Student: The target is a bacterial transcriptional coactivator p15 (PC4) C-terminal domain-containing protein.

Its sequence, possibly a single domain, is: MQQKPNGSDSDFSFAIKRHIGVLSTTPRGWTKELNLVSYNGGRSKLDIRLWSEDHQKMGKGITLVREEADILYALLTNMRDKEVPMRGQR

The starting minibinder is: SKVRALLETLENSKFPSDPKLMKAIDYAIDVLFNGEDGDALPKMSEKEQEKLKEKLEKLQDKIADKDKPITDKERDKLAKEFVKLIRKAAEKQ

Here is the predicted structure of the unmutated complex.
Amino acid sequence: MQQKPNGSDSDFSFAIKRHIGVLSTTPRGWTKELNLVSYNGGRSKLDIRLWSEDHQKMGKGITLVREEADILYALLTNMRDKEVPMRGQR
Amino acid sequence: SKVRALLETLENSKFPSDPKLMKAIDYAIDVLFNGEDGDALPKMSEKEQEKLKEKLEKLQDKIADKDKPITDKERDKLAKEFVKLIRKAAEKQ
Repeated sequence: MQQKPNGSDSDFSFAIKRHIGVLSTTPRGWTKELNLVSYNGGRSKLDIRLWSEDHQKMGKGITLVREEADILYALLTNMRDKEVPMRGQR
Repeated sequence: SKVRALLETLENSKFPSDPKLMKAIDYAIDVLFNGEDGDALPKMSEKEQEKLKEKLEKLQDKIADKDKPITDKERDKLAKEFVKLIRKAAEKQ
């Protein structure tokens, strides 16, 4: 779980609602993480990006709304269905 | 409008950390380019909108792409540049 700064003293805020997991670690020790985030208390979005070891810095990433995350889920499931011949079953 | 509401939020915000500034830029890109309610920037051409998006992403590169920490002074400068880009977009509307 990523720890965010103690309270926001501004109008914009974000929160890590749930740390889902680490996808990989780079040679320099940054982690590629999957998290649920929200902006200004809004609906959660899926966020994929690199974080520094101490979580004080972050890389660029991609944020997906729920609908996009659902589609990604389906696409990955289809990709990982049982291995098929070159004929492209499915 | 979406861009004026975004500008107001950002002008009232402080950015004491790299994650907060990075996330604010993510949020701005999302509001301006990924919303469901049609074109947030109707008075800007598609080419102008793409250039704005590229500039916002380049600001993110300056935060994300450093092996060494950026200083508070550097972050403040980037935050001001970020808000200026949004202000210019709002003024075009």

Tutor: Every structure and outcome here is a computer prediction, with no experimental confirmation.

Student: Binder D26 forms a salt bridge with target R49 but lies near the like-charged D47, while binder E57 grazes target K60. Does D26->S/E57->I strengthen binding?

Tutor: No, predicted binding gets weaker, so the starting design remains the current lead. The mutant cannot be placed reliably on the target. Losing the salt bridge may matter, but the two replacements cannot be judged separately.

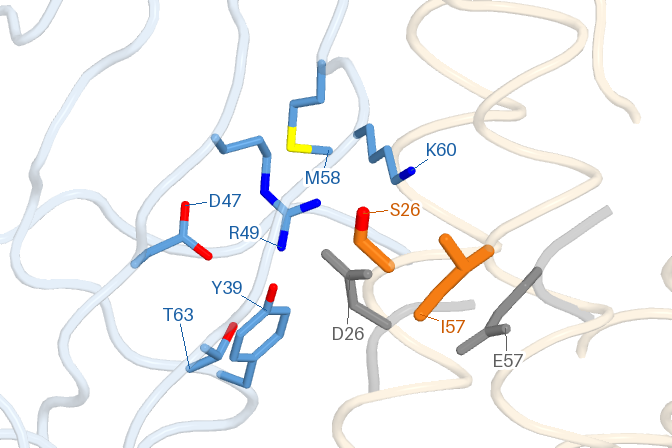
D26->S/E57->I near target D47, R49 and K60, with old side chains gray, new ones orange and target residues blue. Each close-up shows one of several predicted models, with close polar atoms joined by dashes; the description keeps to bonds found in a majority of the models.

Student: Binder D61, in helix 3, pairs with target K60, and binder P69, in a loop, just reaches target K57. Briefly, what does D61->Y/P69->S do to binding?

Tutor: It impairs predicted binding and is dropped. The binding arrangement is uncertain, so the new contacts are unknown. Removing the charge opposite K60 or loosening the loop could each contribute.

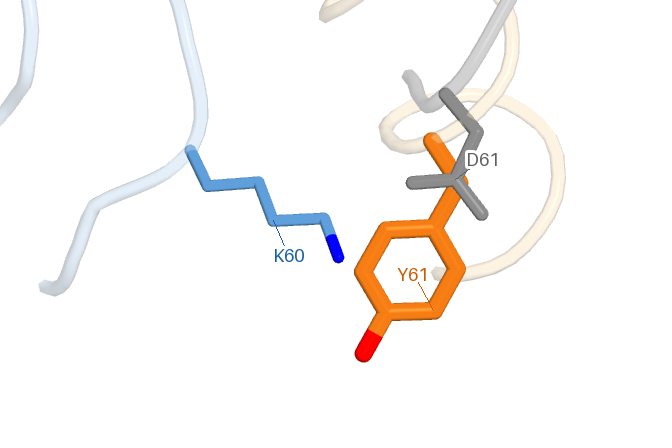
D61->Y beside target K60.

Student: Binder E8, in helix 1, has no lasting target contact. Should I prioritize E8->N when choosing which binders to make?

Tutor: There is no particular reason to; predicted binding is about the same, and the current lead stays. Asparagine finds no steady partner either, which probably explains it.

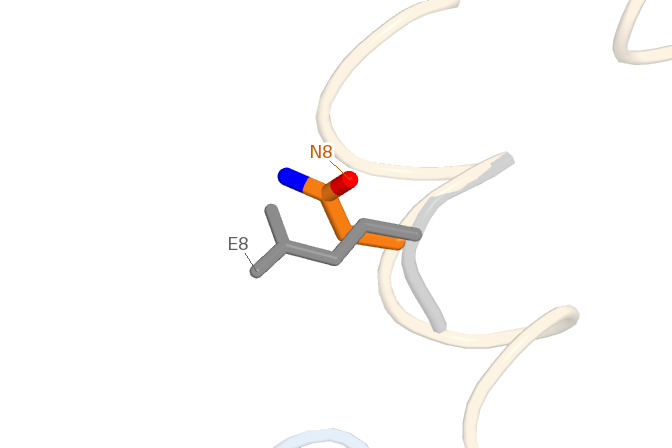
E8->N, with no target residue close enough to draw.

Student: Binder P19, in helix 2, rests against target F14, W51, Q56 and M58. Is the binder improved by P19->V?

Tutor: It appears so, with a large predicted gain, and this mutant becomes the current lead. Valine sits against target F14, W51, K57 and M58. The partners change little, so I infer that its compact, branched shape fits this hydrophobic patch better, or that the helix benefits from losing proline.

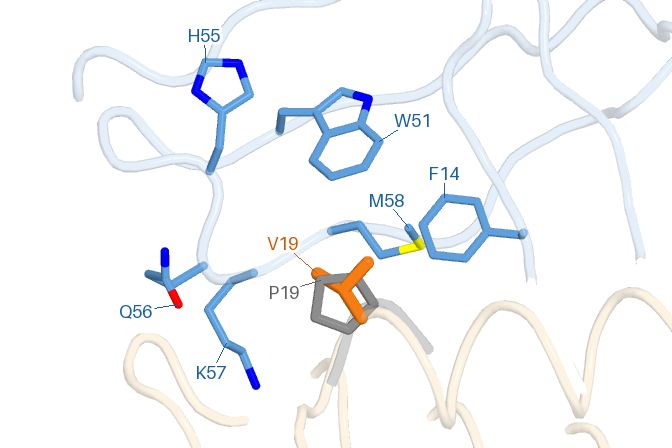
P19->V among target F14, W51, Q56, K57 and M58.

Student: In the current lead, binder P69 leans on target K57. Does P69->E strengthen binding?

Tutor: No, modelled binding stays about the same, so proline is kept. Glutamate only brushes target Q56 and K57, while binder N12 gains a hydrogen bond to target S10. Placing an acid near a lysine does not guarantee a salt bridge.

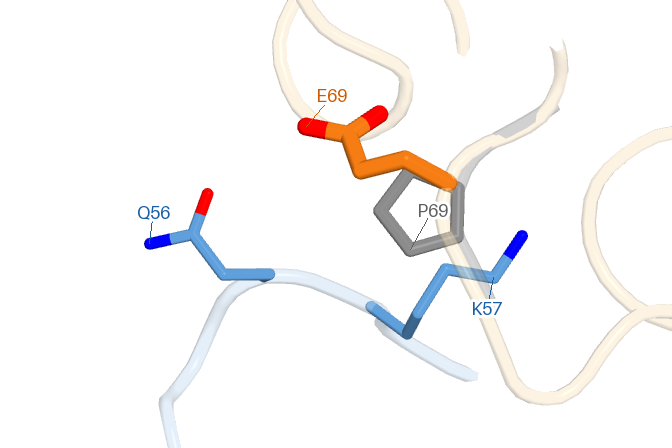
P69->E near target Q56 and K57.

Student: Binder V19 touches target F14, W51, K57 and M58. Briefly, how does V19->L affect binding?

Tutor: It greatly impairs predicted binding, so valine stays. Leucine touches target Q56 and M58 but leaves both aromatic rings. The binder shifts, gaining some packing elsewhere but losing the hydrogen bonds from its S13 and K14 to the target's D11–F12 stretch. The longer side chain probably does not fit where valine does.

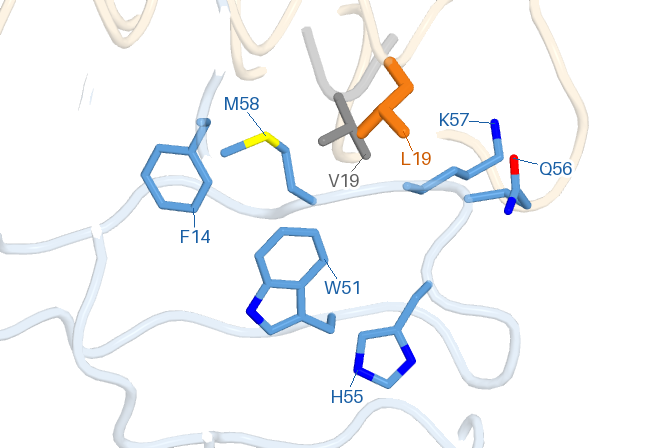
V19->L with target F14, W51, Q56 and M58.

Student: Binder S13 hydrogen-bonds to target D11 and the F12 backbone, and binder D18 makes a salt bridge with target K57. Should I prioritize S13->N/D18->P?

Tutor: No, deprioritize it; predicted binding falls sharply, and no dependable arrangement emerges. Asparagine may upset the loop's hydrogen bonds, while proline removes a charge and constrains the backbone. Either could be responsible.

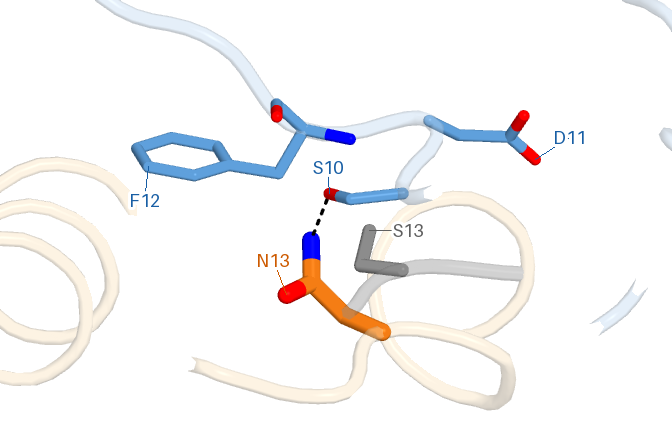
S13->N beside target S10, D11 and F12.

Student: Binder K20 forms a salt bridge with target D11, and both lies against target F12 and hydrogen-bonds to its backbone. Binder D26 pairs with target R49. Is the binder improved by K20->Y/D26->E?

Tutor: It appears not; computed binding worsens greatly, and the current lead stands. Glutamate keeps the R49 bridge and remains near target D47. Tyrosine keeps the F12 contacts and reaches target F14, but the D11 bridge disappears, as do hydrogen bonds from binder S13 and K14 to D11. That loss is a plausible cause, though the longer acid may also contribute.

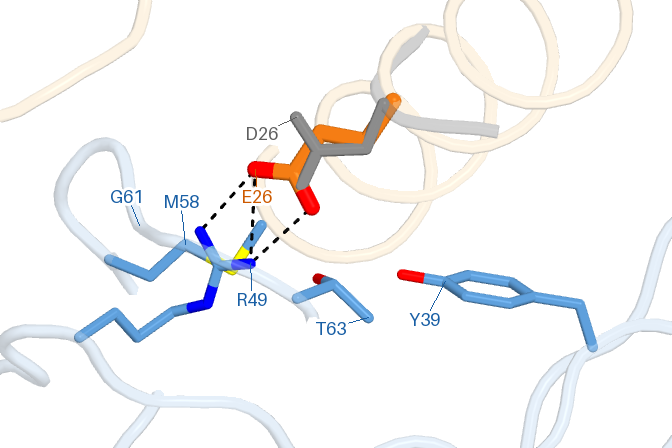
D26->E near target Y39, R49 and M58.

Student: Binder K23 lies against target F12, F14, Y39 and M58. It hydrogen-bonds to Y39 and pairs with target D47, close to the positive R49. Does K23->F strengthen binding?

Tutor: Yes, it strengthens predicted binding and joins the current lead. Phenylalanine contacts target F12, F14, I16, Y39, R49 and W51. Filling this aromatic pocket and removing the repulsion from R49 apparently outweigh the lost polar bonds.

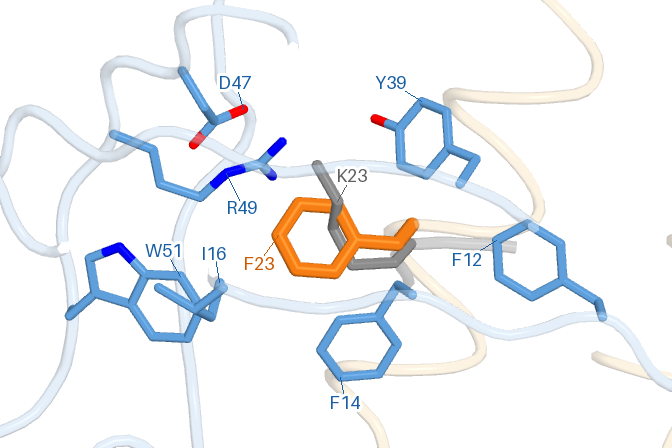
K23->F among target F12, F14, I16, Y39, D47, R49 and W51.

Student: Binder V19 now nestles against target F14, W51 and M58. Briefly, what about V19->Y and binding?

Tutor: It severely impairs modelled binding, so valine is retained. Tyrosine holds only M58, while binder K20 loses target F14 and binder F23 loses target I16. As with leucine, the likely problem is too much bulk.

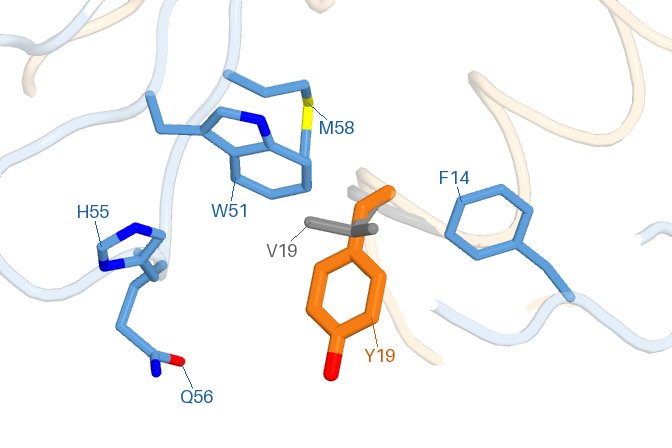
V19->Y with target F14, W51 and M58.

Student: Binder D76, in helix 4, has no consistent target partner. Should I prioritize D76->E?

Tutor: There is no particular reason to; expected binding is essentially unchanged, so aspartate stays. Glutamate keeps the charge and likewise makes no lasting contact.

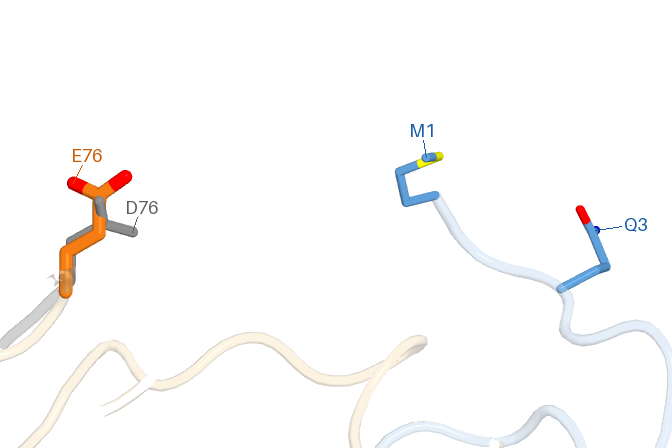
D76->E with target M1 and Q3.

Student: Binder T9 touches target F12, while binder E8 still has no steady partner. Is the binder improved by E8->N/T9->L?

Tutor: It appears so in the prediction, and both replacements enter the current lead. Leucine lies along target S10, D11 and F12, asparagine skims target G7, and binder F23 gains contact with target V37. Since E8->N alone makes little difference in the starting design, leucine's broader nonpolar surface probably supplies the gain.

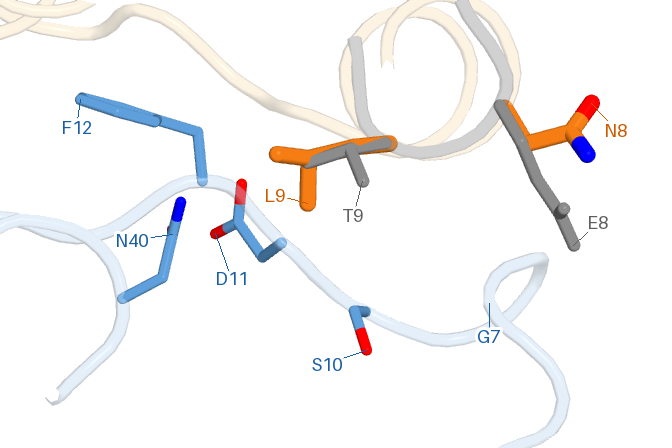
E8->N/T9->L near target G7, S10, D11 and F12.

Student: Binder K20 still bonds to target D11 and the F12 backbone, and lies against target F12 and F14. Does K20->Y alone strengthen binding?

Tutor: No, predicted binding gets weaker, and lysine stays. Tyrosine keeps only the F14 contact, and the backbone of binder K14 loses its hydrogen bond to D11. This suggests that lysine helps secure the target's acidic loop.

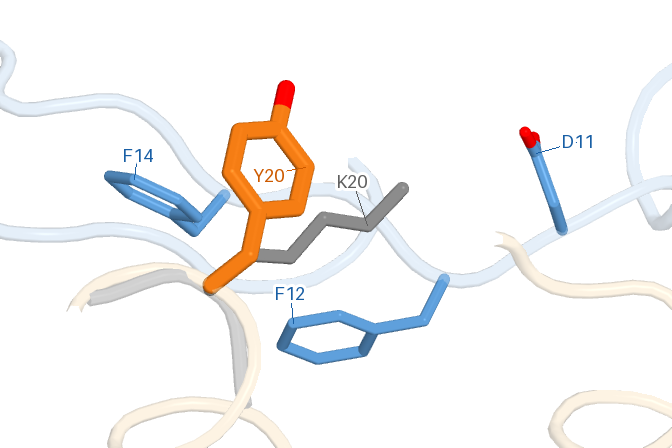
K20->Y beside target D11, F12 and F14.

Student: Binder F23 is surrounded by target F12, F14, I16, V37, Y39, R49, W51 and M58. Briefly, what does F23->Y do to binding?

Tutor: It has no clear predicted effect, so phenylalanine remains. Tyrosine adds a hydrogen bond to target D47 but gives up I16 and R49. The gain and losses may roughly cancel.

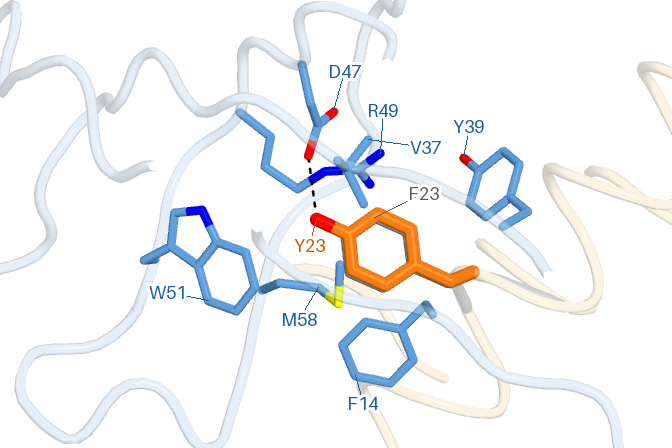
F23->Y among target F14, V37, Y39, D47, R49 and W51.

Student: Back at binder K20, with its bonds to target D11 and F12, should I prioritize K20->M?

Tutor: No, deprioritize it; computed binding falls. Methionine preserves the packing against target F12 and F14 but makes neither polar bond, and binder K14 again lets go of D11. Together with the tyrosine result, this points to lysine's charged tip as the important feature.

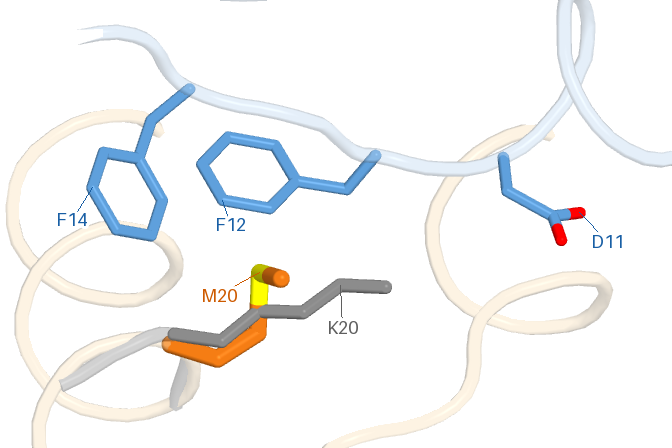
K20->M beside target D11, F12 and F14.

Student: Binder D65, in a loop, shares a backbone-to-backbone hydrogen bond with target M58. Is the binder improved by D65->S?

Tutor: It appears not; predicted binding hardly changes, and aspartate is kept. Serine has no stable contact and binder A64 leaves target G59, but binder D18 and V19 regain target K57, which may compensate.

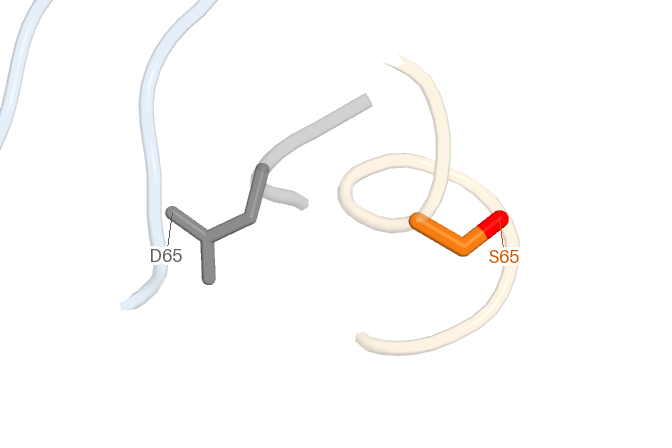
D65->S, with the old binder laid onto the new pose and no target residue close enough to draw.

Student: Which design is best overall?

Tutor: The current lead, carrying E8->N/T9->L/P19->V/K23->F, is predicted to bind far better than the start.

Its sequence is: SKVRALLNLLENSKFPSDVKLMFAIDYAIDVLFNGEDGDALPKMSEKEQEKLKEKLEKLQDKIADKDKPITDKERDKLAKEFVKLIRKAAEKQ

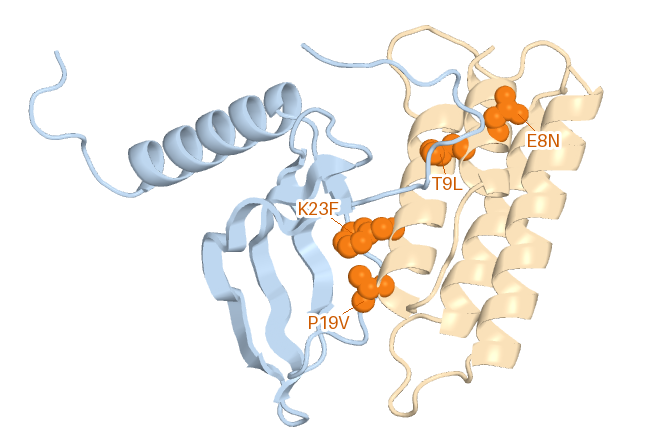
The whole final complex, with the target pale blue, the binder pale orange and side chains that differ from the start as orange spheres.

Student: What does this target want from a binder?

Tutor: The predictions favor a closely fitted hydrophobic center on binder helix 2. Position 19 does best with compact valine against target F14, W51 and M58. Position 23 favors an aromatic ring, phenylalanine or tyrosine, in the pocket around target F12, F14, Y39 and W51. Leucine at binder position 9 appears to extend that packing along the target's S10–F12 loop.

Around this center, they favor keeping polar partners, most clearly binder K20 for target D11 and the F12 backbone, alongside binder S13. Binder D26, D30, D61 and D67 pair with target R49, K45, K60 and R28 respectively, although no mutant isolates their contributions or that of S13.

The predictions argue against bulkier side chains at binder position 19 and against trading the charge at position 20 for hydrophobic packing. They suggest little gain from replacements that leave a side chain at the fringe of the interface or beyond it.